User: How does this starting nanobody sit on its target, a bacterial HTH arsR-type domain-containing protein?

Target: MRAFDVLGDPVRRRILELLAEGERTSGAVTEVITAEFGISQPAVSQHLRVLRDTGFATVRAEGTRRLYAVDAAPLREVDAWLDRFRTR

Starting nanobody: QVQLVETGGGLVQAGGSLRLSCAASGNISSIRIMGWFRQAPGKQRELVAAINRRGGAMYADSVKGRFTISRDNTKGSVYLQMNSLKPEDTAVYYCAAIALLGRGVFSAYWGRGTQVTVSS

Backbone model:
């Protein structure tokens, strides 16, 4: 159940809030997050990697740009997986 | 948004039982999944059990058959019945919730924890 740890981090929560407003480049996310939290660019990049690896953020190419967007699919998958263990 | 408060911890002898309660307040209708984690001294926090709104639940292998998670969606409460307690169950137990807040906004919330101590 990685979702609790992934979504419980205040930096990752803020990143997802930004992406919910619209797709953004990693540079645009990094600019906001470094200013708000005072963490390094590599630290922001690691948070984005965690979100991408767990499916809470997706990336699509637009020319030379990569655009991040929020995705709810992992939460729906965990919820559906838990449903398989319901007592009837 | 959501605040979580755990109660029910304490000192108990091995083989005994405890019931943990966690009360949610704030936007409880946004909560999708609730769970219990624990952290023993010097160890990483680990998932104990999780439950969705319909009662679907999973457990860590170390607690299967001994612990039962349950939930009251109306109150926004989650419970952990802990039976056949072992000294290895000694930890701070944390309530956690995953909420869907607004359009596309996901967040997890954590309680402050309640101490469970199992003496041999």
């Amino acid at each position: 159940m990685r979702a609790f740890d992934v979504l419980g981090d205040p930096v990752r929560r803020r990143i997802l809030e930004l992406l919910a407003e619209g797709e953004r480049t990693s540079g645009a996310v990094t600019e906001v997050i470094t200013a708000e939290f005072g963490i390094s660019q590599p630290a922001v990049s690691q948070h984005l990697r965690v979100l991408r690896d767990t499916g809470f953020a997706t990336v699509r190419a637009e020319g030379t740009r990569r655009l991040y967007a929020v995705d709810a699919a992992p939460l729906r998958e965990v919820d559906a997986w838990l449903d398989r263990f319901r007592t009837r | 948004q959501v605040q979580l408060v755990e109660t029910g911890g304490g000192l108990v002898q091995a083989g005994g039982s405890l019931r943990l309660s966690c009360a949610a307040s704030g936007n409880i209708s946004s909560i999708r999944i609730m769970g219990w984690f624990r952290q023993a001294p010097g160890k990483q926090r680990e998932l104990v059990a999780a439950i969705n709104r319909r009662g679907g639940a999973m457990y860590a292998d170390s607690v299967k058959g001994r612990f039962t998670i349950s939930r009251d969606n109306t109150k926004g409460s989650v419970y952990l019945q802990m039976n056949s307690l072992k000294p290895e169950d000694t930890a701070v137990y944390y309530c956690a919730a995953i909420a869907l807040l607004g359009r596309g906004v996901f967040s997890a919330y954590w309680g402050r924890g309640t101490q469970v101590t199992v003496s041999s």

Advisor: It gathers around the target's helical F4, using I33 in CDR1, framework F37 and W110, and CDR3 residues A96, I98 and A108. Its F106 rests on a hydrophobic patch around target L75, while N52 and R54 in CDR2 meet the target's acidic D83. Numbering is sequential along each chain. Every structure and outcome here is computed, and none comes from an experiment.

User: What does A108G in CDR3 do?

Advisor: It is predicted to be tolerated, ranking about level, so the starting design remains the current lead. Glycine gives up packing on target F4 and L7 and a backbone hydrogen bond with L7, but a new backbone bond to target R13 may compensate.

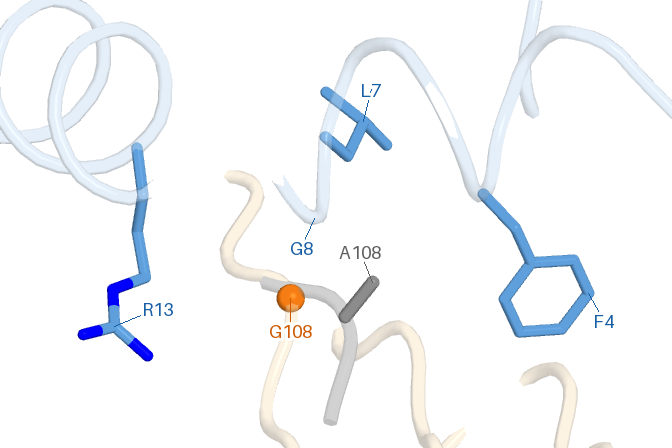
A108G is shown with the old side chain gray, the new residue orange, and target F4, L7, G8 and R13 blue. Here and below, any dashes link polar atoms that lie close in one sampled model; the text goes by what most predictions agree on, which may be fewer bonds.

User: And G56S in CDR2?

Advisor: This candidate ranks far lower. G56 only grazes target L82, F85 and R86, and the serine version cannot be placed reliably. The loop may need glycine's small size or backbone freedom.

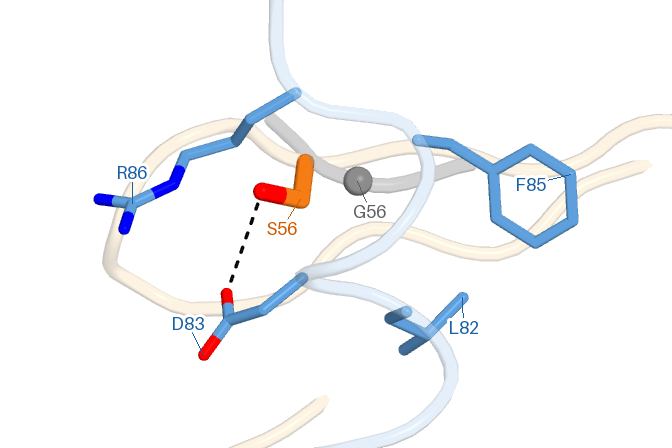
G56S is shown beside target L82, D83, F85 and R86.

User: What about F106L in CDR3?

Advisor: The modelled interaction gets much stronger, making this the current lead. Leucine keeps target L7, A72 and L75 and trades V70 for F56. Binder R32 and I33 also reach target L75, and binder L100 reaches A72, though I98 loses target L7. A smaller hydrophobic side chain may let the neighbouring loops settle closer.

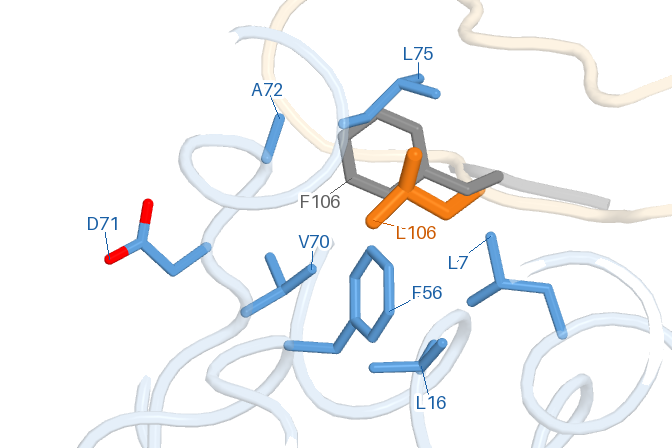
F106L appears among target L7, F56, V70, A72 and L75.

User: How do R54Y and I98D fare together?

Advisor: They bring a large predicted loss, with no dependable binding arrangement. Tyrosine cannot keep R54's salt bridge to target D83, and aspartate puts charge where I98 meets target A3, F4 and L75. Either could be responsible.

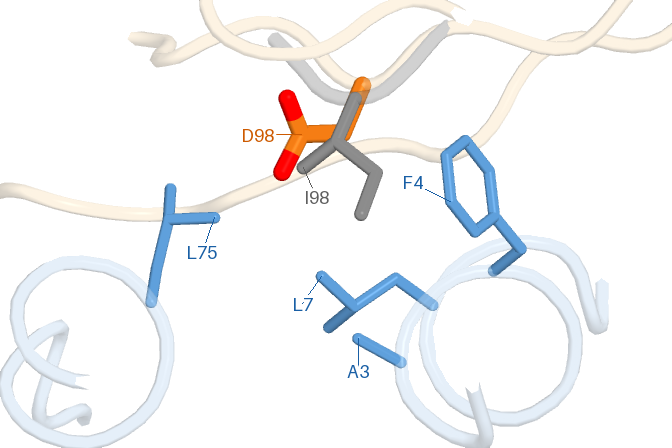
I98D is overlaid on the earlier pose, near target A3, F4, L7 and L75.

User: What happens with S107A and A108D in CDR3?

Advisor: The pair is predicted to be very damaging, and its placement is uncertain. In the current lead, S107 touches target R13, while A108 lies against target F4 and L7. Aspartate probably suits that hydrophobic spot poorly, because burying a charge strips away its water.

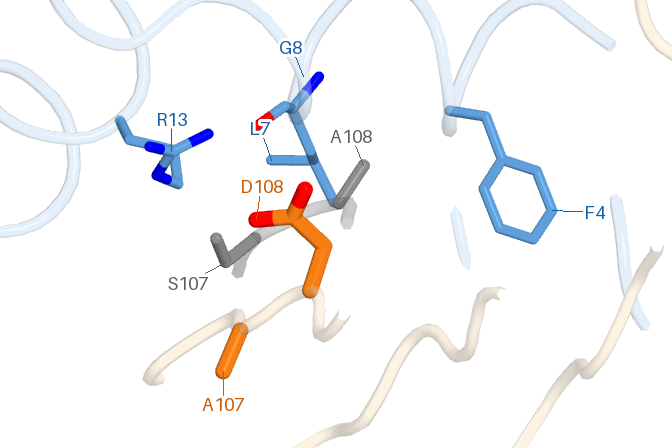
S107A and A108D are drawn with target F4, L7, G8 and R13.

User: And R32H and I33V in CDR1, with G104Y in CDR3?

Advisor: These are expected to reduce affinity. H32 keeps target L75 and Y104 packs against target A20 and V70, but the shorter V33 loses target L75, V78 and D79. That lost reach is a plausible cause, though it is not isolated.

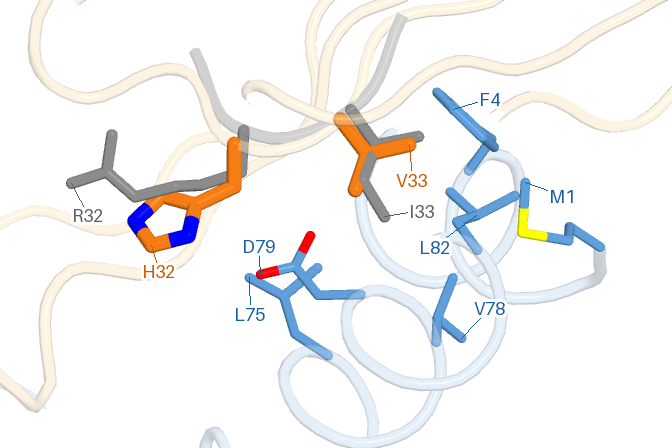
R32H and I33V are shown with target F4, L75, V78, D79 and L82.

User: What about R54H with G56K?

Advisor: The modelled interaction gets much weaker, and no convincing complex emerges. Histidine, mostly uncharged, is a poor substitute in the salt bridge to target D83, and lysine may crowd the space at G56.

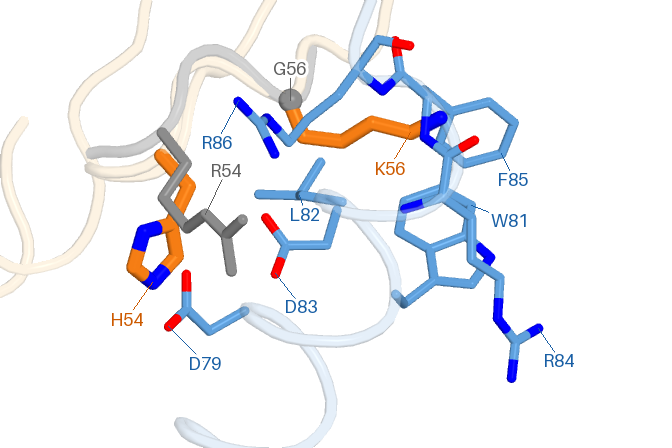
R54H and G56K are overlaid on the earlier pose, beside target L82, D83, F85 and R86.

User: How does G35T in CDR1 compare?

Advisor: It ranks far lower. Threonine packs against target F4, which glycine hardly reaches, but binder R45 loses its salt bridge to target D5 and I98 loses target A3. Binder R32 trades target L75 for a salt bridge with D79. Added bulk may keep F4 from seating properly.

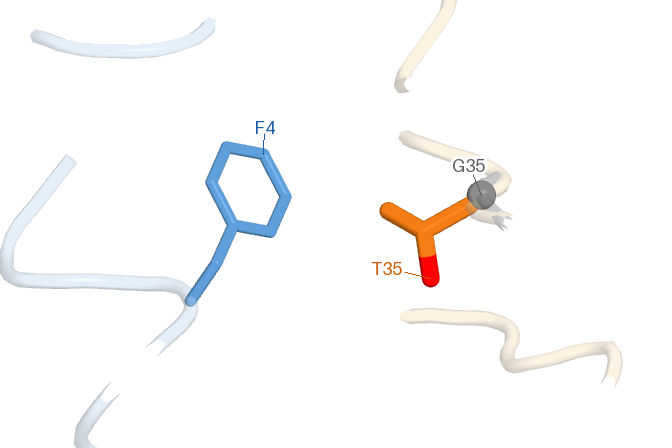
G35T is shown at target F4, with the old binder laid onto the new pose.

User: And I33T alone?

Advisor: It is expected to reduce affinity sharply. Isoleucine spans target F4, L75, V78, D79 and L82, whereas the smaller, polar threonine retains only F4. Binder L100 also loses target A72 and L75. Position 33 seems to need hydrophobic reach.

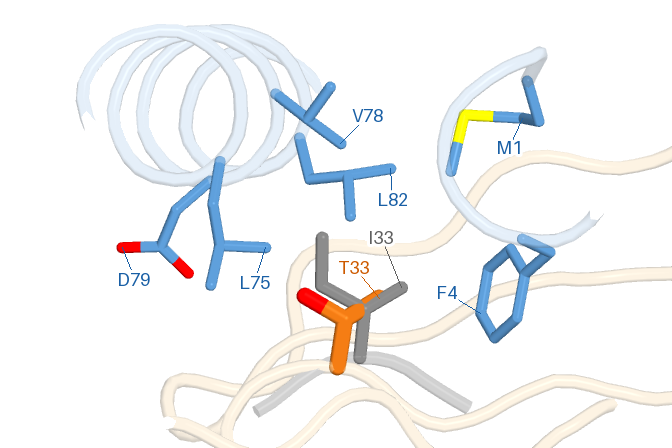
I33T appears with target F4, L75, V78, D79 and L82.

User: What comes of R54Y with R103Y in CDR3?

Advisor: The predicted loss is large, leaving no trustworthy pose. R103 only brushes target A72, so removing R54's salt bridge to target D83 is the likelier explanation, although the effects cannot be separated.

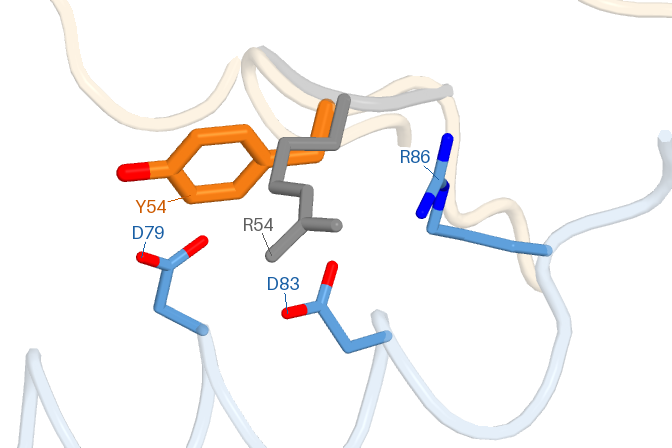
R54Y is overlaid on the earlier pose, near target D79, D83 and R86.

User: And R54I with A97E in CDR3?

Advisor: This candidate ranks far below the current lead and has no reliable placement. Isoleucine cannot pair with the charge of target D83, while glutamate adds bulk and charge near target F4, which A97 scarcely touches. Both may contribute.

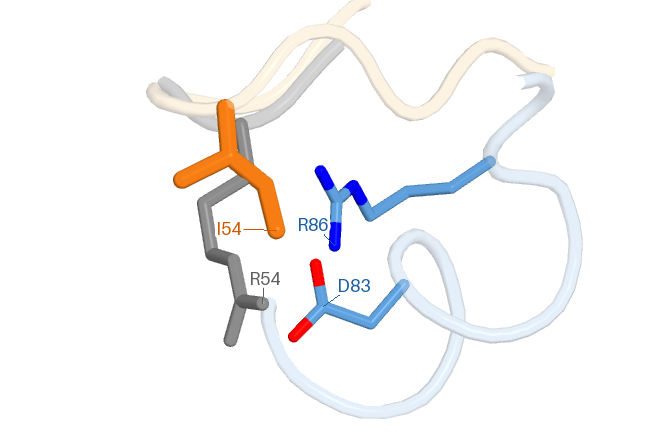
R54I is overlaid on the earlier pose, beside target D83 and R86.

User: What about S107A with A108G?

Advisor: The pair is predicted to be advantageous and joins F106L in the current lead. A107 still touches target R13, and G108 sheds side-chain packing but keeps backbone hydrogen bonds to target L7 and R13. Binder R54 and W110 gain packing on target D83 and D5 respectively, while L100 and L106 lose some of theirs. A108G alone is neutral in the starting design, so the gain may depend on S107A or the L106 background.

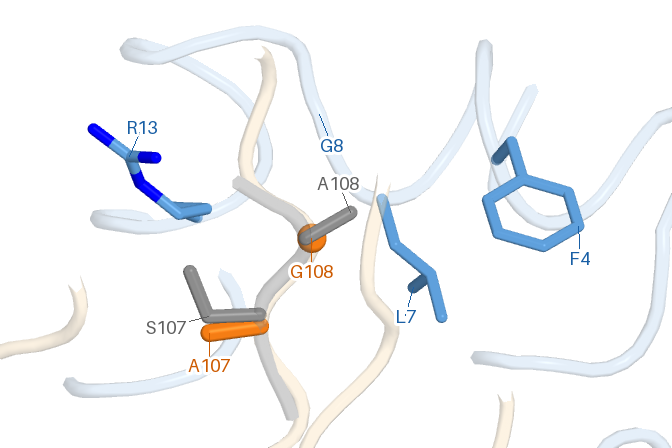
S107A and A108G are drawn with target F4, L7, G8 and R13.

User: How do A97S, I98Q and Y109E in CDR3 fare?

Advisor: Together they are predicted to be severely damaging. E109 gains a salt bridge to target R13, which binder A107 stops touching, and S97 stays marginal. Q98 keeps isoleucine's neighbours, target A3, F4, L7 and L75, but burying a polar amide among them is probably costly.

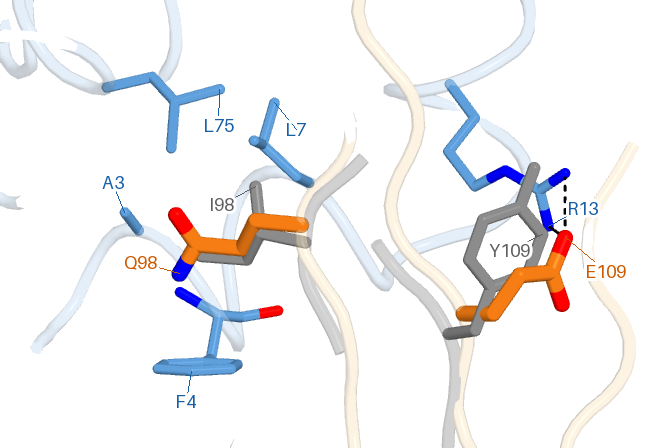
I98Q and Y109E appear with target A3, F4, L7, R13 and L75.

User: And A107F with G108T?

Advisor: The modelled interaction gets far weaker. F107 meets target E17 instead of R13, and T108 contacts R13 but loses the backbone bond to target L7. Binder W110 and R45 lose target F4 and D5 respectively, suggesting that the larger side chains shift the binder.

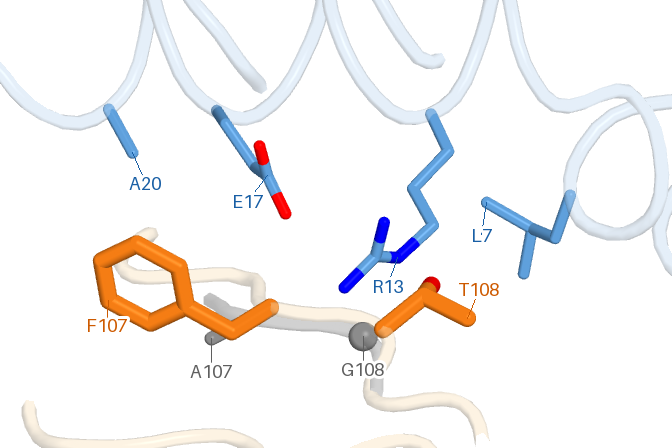
A107F and G108T are shown near target L7, R13 and E17, with the old binder laid onto the new pose.

User: What about I51L in CDR2, with I98P and L106V?

Advisor: A large loss is predicted. Position 51 stays peripheral, P98 loses target A3, and V106 leaves the patch of target F56, V70, A72 and L75. The backbone bond from G108 to target L7 also goes. Valine may be too short, and proline may distort CDR3.

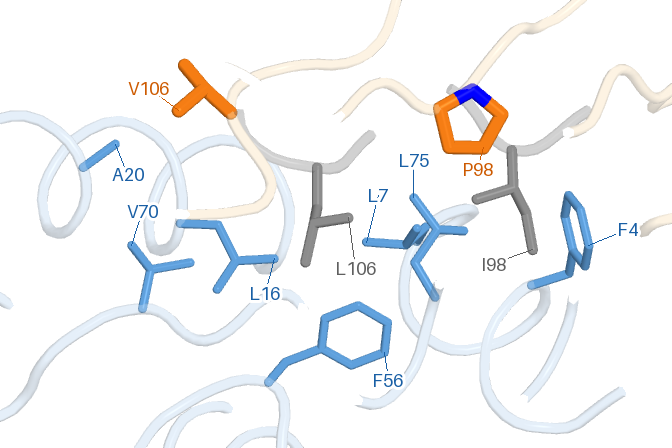
I98P and L106V are drawn with target F4, L7, F56, V70 and L75.

User: What does I33W do?

Advisor: It is expected to reduce affinity greatly, and no credible pose results. Isoleucine fits between target F4 and the helix bearing L75, V78 and L82, where tryptophan is probably too bulky.

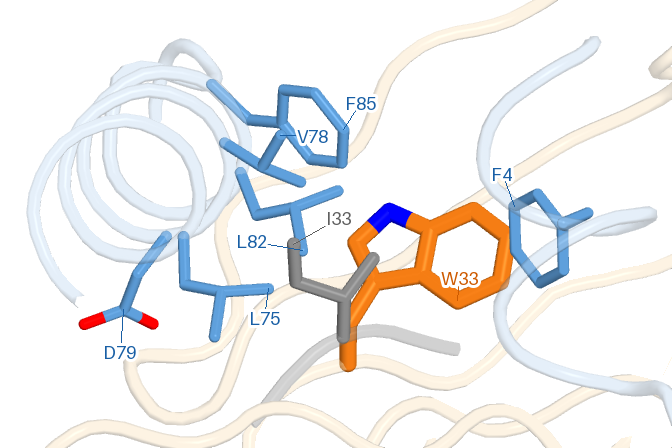
I33W appears among target F4, L75, V78, L82 and F85.

User: And G55A and M58I in CDR2, with G102P in CDR3?

Advisor: They are expected to enhance affinity, and all three enter the current lead. I58 keeps target W81 and L82 and adds F85, extending the hydrophobic contact. A55 only skims target F85 and R86. P102 makes no steady contact but might stiffen CDR3, where L100 regains target A72. No single change can take the credit.

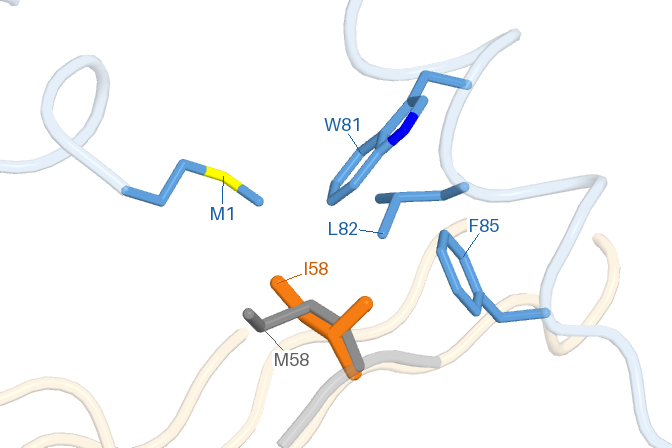
M58I is shown with target M1, W81, L82 and F85.

User: How about R54L with G108I?

Advisor: This candidate ranks much lower, with its position on the target unresolved. Leucine cannot form R54's salt bridges to target D79 and D83, and isoleucine may obstruct the close backbone approach of position 108 to target L7.

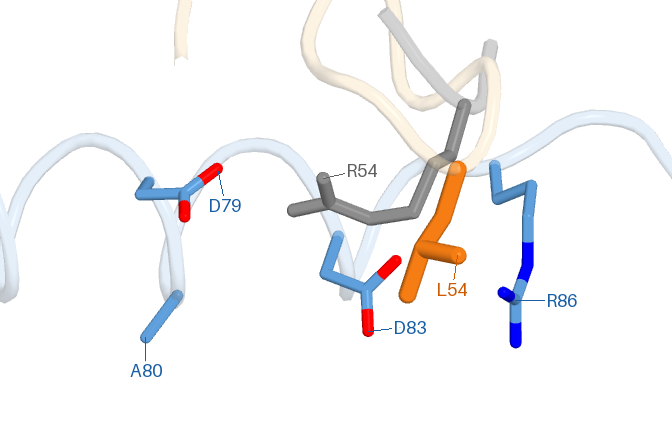
R54L is drawn beside target D79, A80, D83 and R86.

User: Which design ranks highest overall?

Advisor: The one carrying G55A, M58I, G102P, F106L, S107A and A108G. It ranks far above the start, and its interface is predicted with confidence.

Its sequence: QVQLVETGGGLVQAGGSLRLSCAASGNISSIRIMGWFRQAPGKQRELVAAINRRAGAIYADSVKGRFTISRDNTKGSVYLQMNSLKPEDTAVYYCAAIALLPRGVLAGYWGRGTQVTVSS

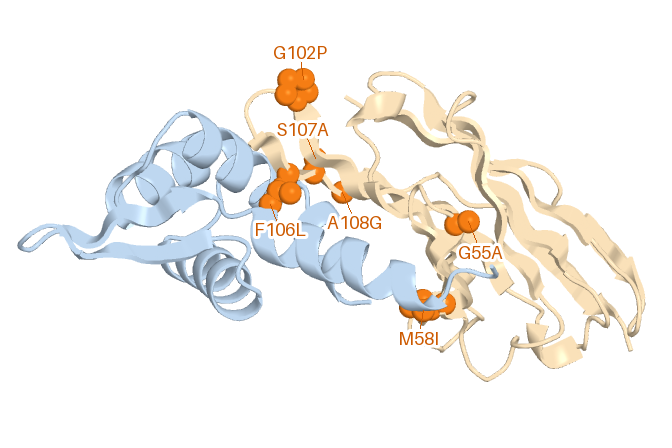
The whole final complex shows the target in pale blue and the binder in pale orange, with side chains that differ from the start as orange spheres.

User: So what does this target want from a binder?

Advisor: The predictions favor a snug hydrophobic seat for target F4, built from binder I33, F37, A96, I98 and W110, with G35 leaving room. Isoleucine suits position 33 better than threonine or tryptophan, and leucine at 106, against target F56, A72 and L75, gives the clearest single predicted gain.

In CDR2 they favor N52 and a positive R54 facing target D79 and D83, glycine at 56, and a hydrophobic residue at 58 beside target W81, L82 and F85. Every candidate replacing R54 ranks far lower, though each carries another change. Small residues at 107 and 108 appear to let the backbone bond with target L7.

The predictions argue against polar or charged residues at 98, side chains larger than alanine at 108, and extra bulk around target F4, even when it adds a contact.